Nanobody against glucosyl-3-phosphoglycerate synthase: mutations at the interface

The nanobody covers a mixed patch on glucosyl-3-phosphoglycerate synthase from Corynebacterium. At the patch's centre, a short loop of histidine, proline and leucine offers greasy, partly aromatic surface. Around it lie arginines, an aspartate and a few small hydrophobic residues, so a binder here meets both oily and charged ground. Every structure and every binding effect described below was computed from modelled interfaces, and none was measured.

Target sequence: MISVVIPALNEQDTVADVVALALRSSAEEVIVIDADSTDATAQRASQAGARVVNWRDAHPLPPKKGKGESLWRGVQVARGDVVVFLDADLSQVHPEIVEILTQPFADPKVQLVKANYSRPMADGSEGGRVTALLARPLLKLCVPELAHVRQPLGGEYAIRRETALRLAFISDYGVEVGLLIDVARAFGPEAIAEVEAGVRTHRNRSVKELEHTAEQVAATILGRVGYPGIALEQREPVEGEAPDQSTDFRPDAAGFGKDKGAACSQ

Starting nanobody: QVQLVESGGGLVQPGGSLRLSCVDSRSISDILSRNWYRQAPGKERELVAALFITGVTYYADSVKGRFTISRDNAKNTVYLQMRDLKPEDTAVYYCNLLSDSSSGGSPWGQGTQVTVSS

Residues are numbered sequentially along each chain, not by an antibody scheme. In the starting model, the binder's Asn35, Leu47, Ala50 and Leu98 lay against the target's Pro60, while its Phe52 and Tyr58 covered the target's His59. The binder's Thr54 hydrogen-bonded to Arg161 and to the backbone of Gln76, its Val56 met Leu165, and its Asp100 formed a salt bridge with Arg51. Each candidate below carried one mutation on top of the running best.

1. The first candidate carried Leu98Asp, in CDR3. Leu98 had packed against the target's Asp57, His59 and Pro60. Relative to the running best, the mutation was predicted to make the nanobody a poorer binder of the target, so Leu98 stayed. The model placed the binder differently, with Asp98 in salt bridges to the target's Arg136 and Lys140. The likely reason is that a charged side chain could not replace leucine's hydrophobic packing, and it would also have sat near the like-charged Asp57 in the old placement.

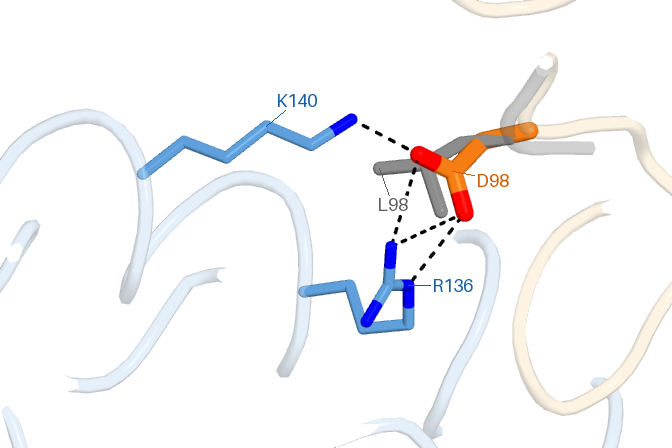
Leu98Asp, with the old binder laid onto the new pose: old side chain gray, new one orange, and the target's Arg136 and Lys140 blue. Here and below, any dashes link polar atoms that lie close in one sampled model; the discussion ignores those that don't recur across predictions.

2. The next candidate carried Tyr58Gln, in CDR2. Tyr58 had packed on the target's His59 and Leu61. The predicted result of this mutation was weaker binding, and the running best was kept. Gln58 hydrogen-bonded to His59 and lay against Trp72, but its contact with Leu61 was gone. Glutamine is smaller, polar and not aromatic, so it probably gave less cover to this greasy loop than tyrosine did, and the new hydrogen bond did not appear to make up for it.

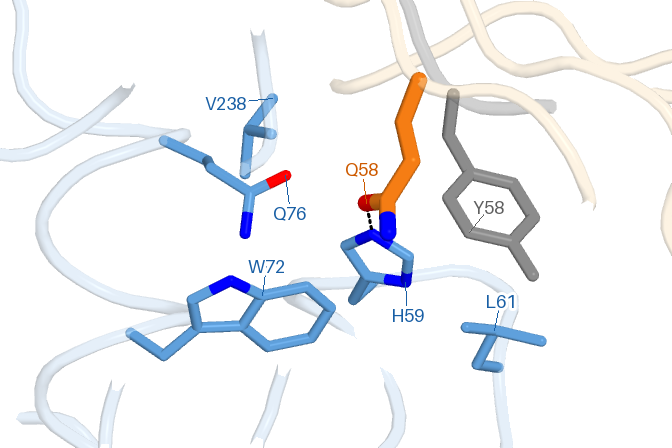
Tyr58Gln, with the target's His59, Leu61, Trp72, Gln76 and Val238.

3. The third mutation was Ser103Gly, in CDR3. Ser103 had only brushed the target's Asp57. With glycine there, the binder's affinity for the target was predicted to rise, and this candidate became the running best. The backbone of Gly103 now hydrogen-bonded to Asp57, and the neighbouring Ser102 gained a hydrogen bond to the same residue, while the binder's Asp100 lost its packing on Val53. Glycine has no side chain and a more flexible backbone, which may have let the loop come closer to Asp57.

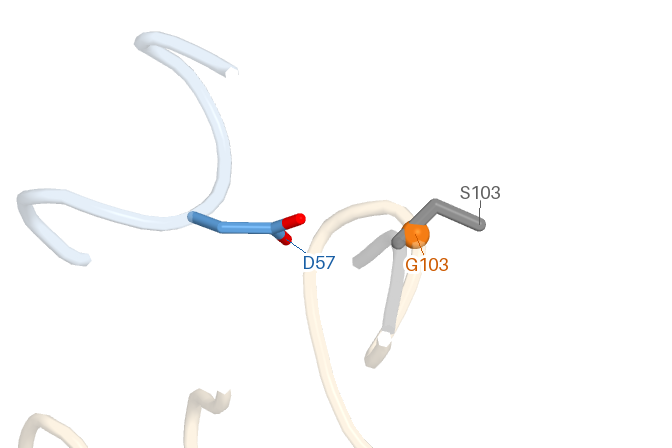
Ser103Gly, with the target's Asp57.

4. Asp100Glu came next, also in CDR3. Asp100 held a salt bridge with the target's Arg51. Carrying the mutation, the nanobody was expected to bind about like the running best, which was left as it was. Glu100 kept the salt bridge and also packed on Val53, and the binder's Leu32 picked up a contact with Asp57. Both side chains carry the same negative charge, which probably matters more here than the extra length.

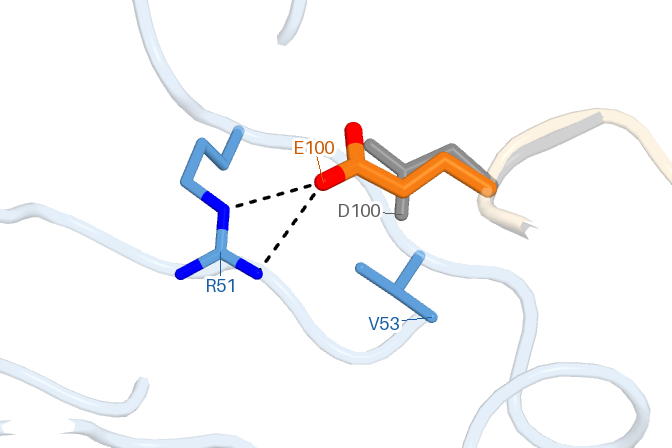
Asp100Glu, with the target's Arg51 and Val53.

5. The fifth candidate carried Phe52Leu, in CDR2, where the phenylalanine packed on the target's His59. With leucine, the binder's hold on the target was predicted to tighten, and the mutation was carried forward. Leu52 touched both His59 and Gln76. Elsewhere on the binder, Leu32 now met Val53 and Asp57 and Val56 met Gln76, though Tyr37 lost its hydrogen bond to the backbone of Pro60. Leucine stays hydrophobic but is less bulky, which may have allowed a closer fit. Because several contacts moved together, the gain cannot be pinned on any one of them.

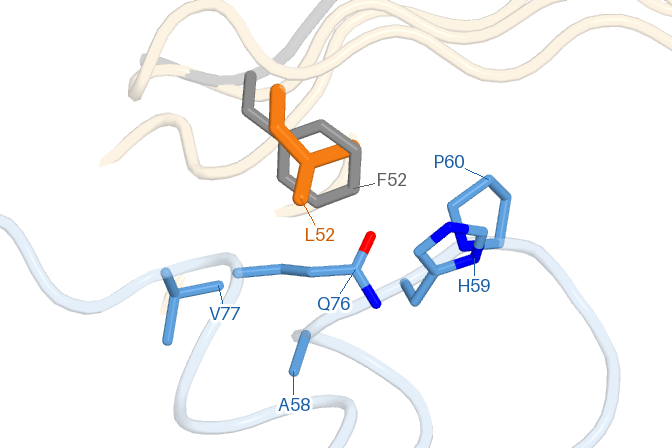
Phe52Leu, with the target's Ala58, His59, Pro60, Gln76 and Val77.

6. Ile53Asp followed, at the neighbouring CDR2 position. Ile53 had made only marginal contact with the target's Arg79. Relative to the running best, the mutation was predicted to make the nanobody a better binder of the target, and it replaced the running best. Asp53 formed a salt bridge with Arg79. The inference is simple: a negative charge suits an arginine better than an oily side chain that hardly used it.

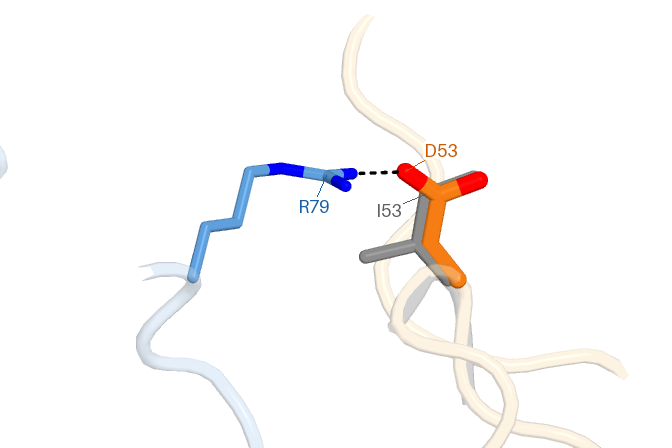
Ile53Asp, with the target's Arg79.

7. Tyr59Val changed a CDR2 residue that had no steady contact with the target. Its predicted effect was essentially unaltered binding, and the running best stood. Val59 made no steady contact either. With nothing at the interface to lose or gain, a neutral result is what one would expect.

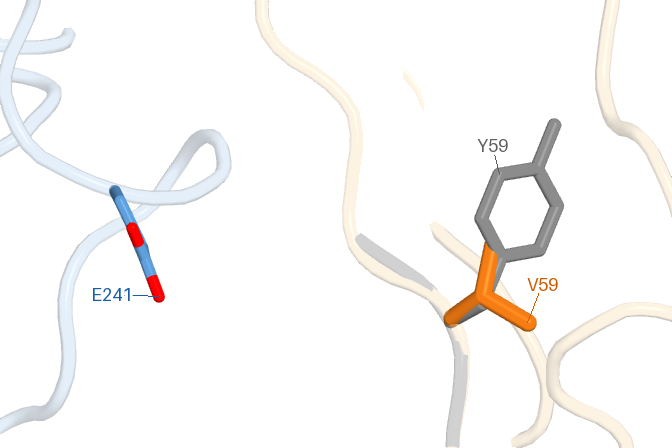
Tyr59Val, with the target's Glu241.

8. Tyr59Phe altered the same position, this time keeping the aromatic ring and removing only the hydroxyl. The nanobody's affinity was predicted to hold about steady, and Tyr59 was retained. Phe59, too, found no lasting contact. Together with the valine candidate, this suggests that the target does not read this side chain directly.

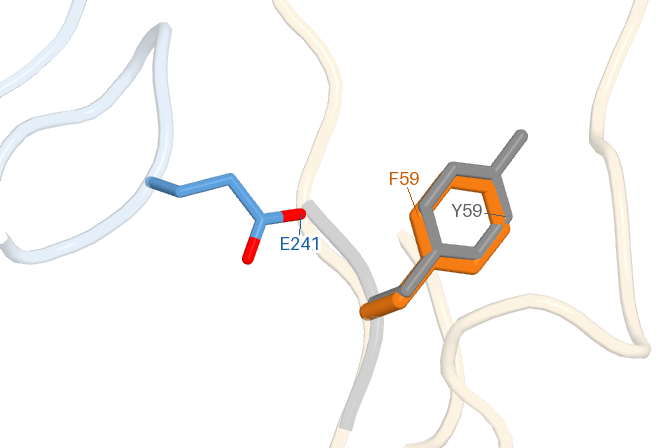
Tyr59Phe, with the target's Glu241.

9. Ser102Lys put a long, positively charged side chain in CDR3, where Ser102 had hydrogen-bonded to the target's Asp57. The candidate was predicted to bind much like the running best and was not carried forward. Lys102 made no steady contact, despite the opposite charge of Asp57 nearby, and the binder's Leu32 no longer touched Val77. The hydrogen bond from Ser102 therefore probably contributed little.

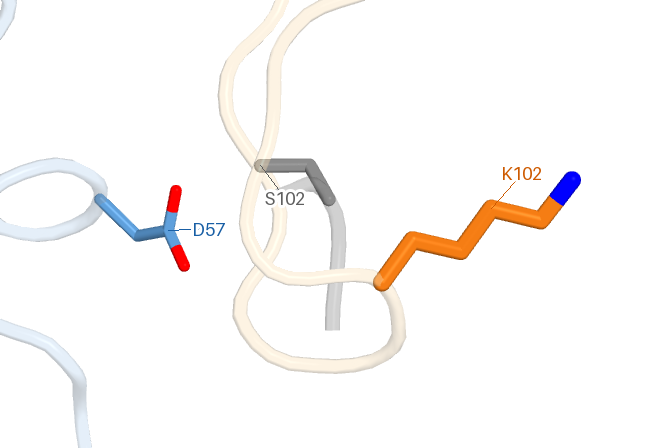
Ser102Lys, with the target's Asp57.

10. Gly105Arg replaced a CDR3 glycine that sat at the edge of contact with the target's Asp57. The binder's hold on the target was predicted to be nearly unchanged, and Gly105 was kept. Arg105 merely grazed Pro60. The model also lost the hydrogen bonds from the binder's Ser102 and Gly103 to Asp57, and the contact between its Leu32 and Val77. The listed contacts do not explain why so many losses left the prediction level.

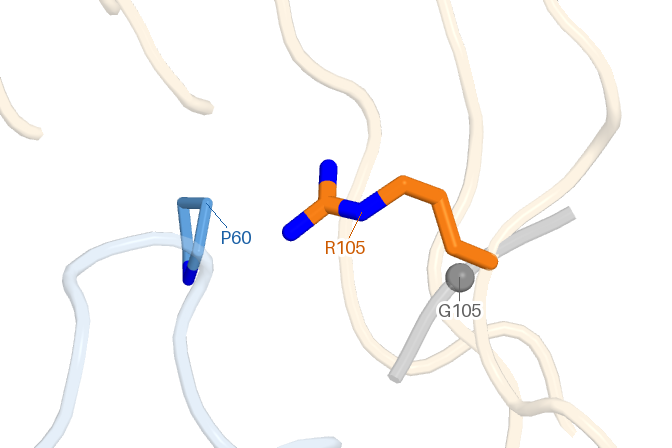
Gly105Arg, with the target's Pro60.

11. Ser102Thr returned to the residue that hydrogen-bonded to the target's Asp57. Relative to the running best, it was predicted to give a roughly equivalent binder, and the serine remained. Thr102 kept its hydroxyl but had only slight contact with Asp57. As with lysine here, losing the hydrogen bond came at no clear predicted cost.

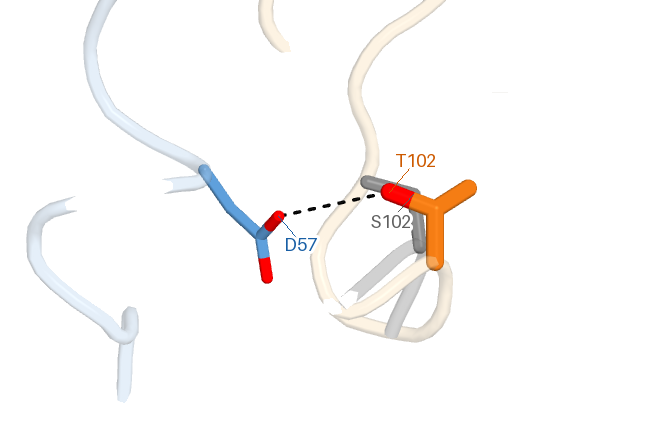
Ser102Thr, with the target's Asp57.

12. Asn35Tyr changed a CDR1 residue that packed on the target's Pro60. The predicted result was much weaker binding, a large drop, and the running best was kept. The model could not settle on a reliable placement for this candidate, so there are no new contacts to interpret. Tyrosine is far larger than asparagine, and one plausible reason is that it did not fit in the space beside Pro60.

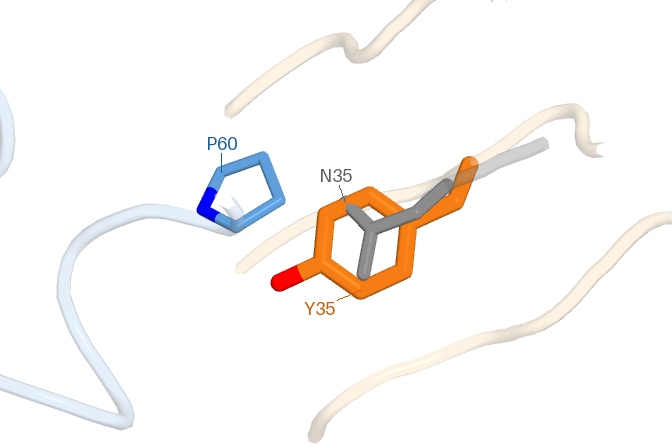
Asn35Tyr, with the target's Pro60.

13. Val56Leu lengthened a CDR2 side chain that packed on the target's Gln76, Leu165 and Val238. Affinity was predicted to stay about level, and Val56 was retained. Leu56 kept all three contacts and added Glu239, but the binder's Thr54 lost its hydrogen bond to Arg161. The added packing and the lost hydrogen bond may have offset each other.

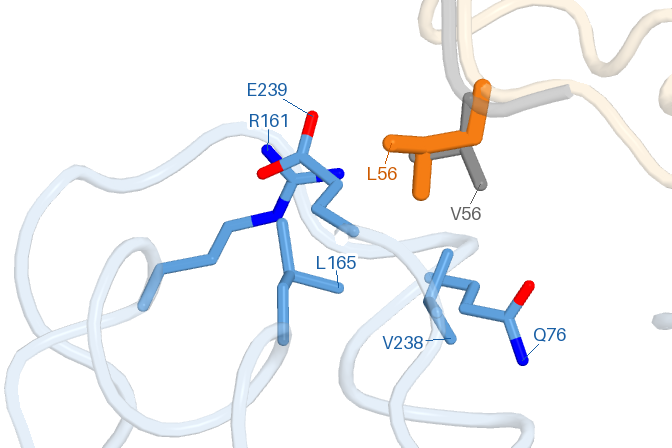
Val56Leu, with the target's Gln76, Arg161, Leu165, Val238 and Glu239.

14. Leu32Phe altered a CDR1 residue that lay against the target's Asp57 and Val77. Carrying it, the nanobody was expected to bind worse than the running best, so the leucine stayed. Phe32 packed on Arg51 and Val53 instead, giving up both earlier contacts. The ring is bulkier than leucine and probably could not occupy the same space.

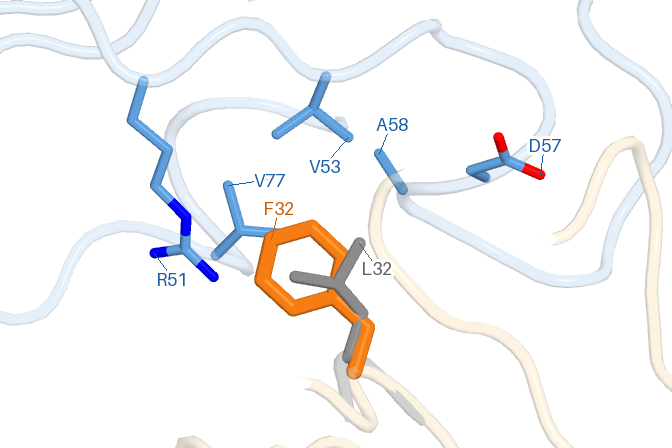
Leu32Phe, with the target's Arg51, Val53, Asp57, Ala58 and Val77.

15. Leu52Lys revisited the CDR2 position where leucine packed on the target's His59 and Gln76. With lysine, the binder's hold on the target was predicted to loosen, and the mutation was not adopted. Lys52 hydrogen-bonded to His59 and still packed on it, but the contact with Gln76 was lost. A charged side chain is probably less at ease than leucine in this packed spot.

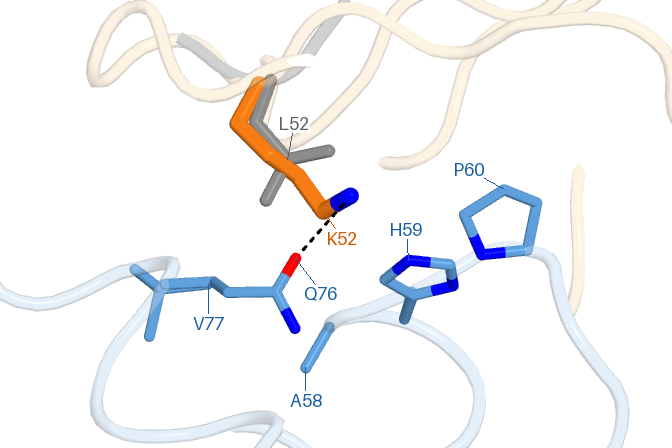
Leu52Lys, with the target's Ala58, His59, Pro60, Gln76 and Val77.

The overall best was therefore the candidate from the sixth trial, which combined Ser103Gly, Phe52Leu and Ile53Asp. It was predicted to bind far better than the starting nanobody.

Final nanobody: QVQLVESGGGLVQPGGSLRLSCVDSRSISDILSRNWYRQAPGKERELVAALLDTGVTYYADSVKGRFTISRDNAKNTVYLQMRDLKPEDTAVYYCNLLSDSSGGGSPWGQGTQVTVSS

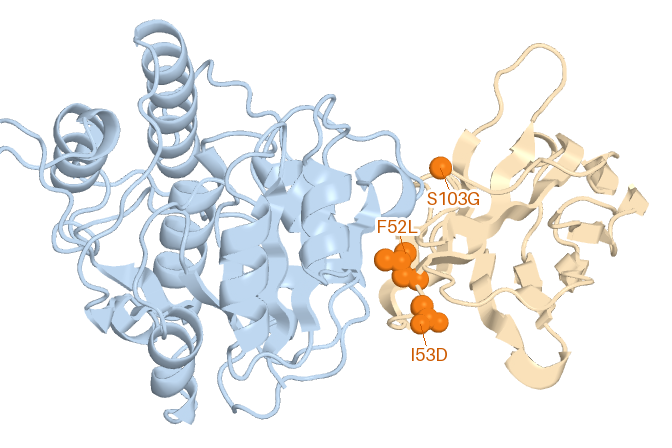
The whole final complex, with the target pale blue, the binder pale orange, and the side chains that differ from the start as orange spheres.

What this target wants from a binder, as far as the predictions go, is a hydrophobic centre with well-placed negative charges around it. Against the His59-Pro60-Leu61 loop, they favor leucine at binder position 98 over aspartate, and tyrosine at 58 over glutamine. At 52 they favor leucine over both phenylalanine and lysine, though other contacts shifted along with the phenylalanine change. Leucine also suits position 32 better than phenylalanine, while 56 accepts valine or leucine.

The target's arginines call for acids: aspartate at 53 to meet Arg79, and aspartate or glutamate at 100 to meet Arg51. Near Asp57, glycine at 103 is favored, perhaps because it lets the backbone hydrogen-bond. Positions 59, 102 and 105 tolerated every change tried, so they offer room for altering other properties.

The predictions advise against putting charge or extra polarity into the hydrophobic centre, and against large aromatic rings at 32 and especially 35. Leu47, Ala50 and Thr54 also touch the target in the final model but were never varied, so their importance remains open.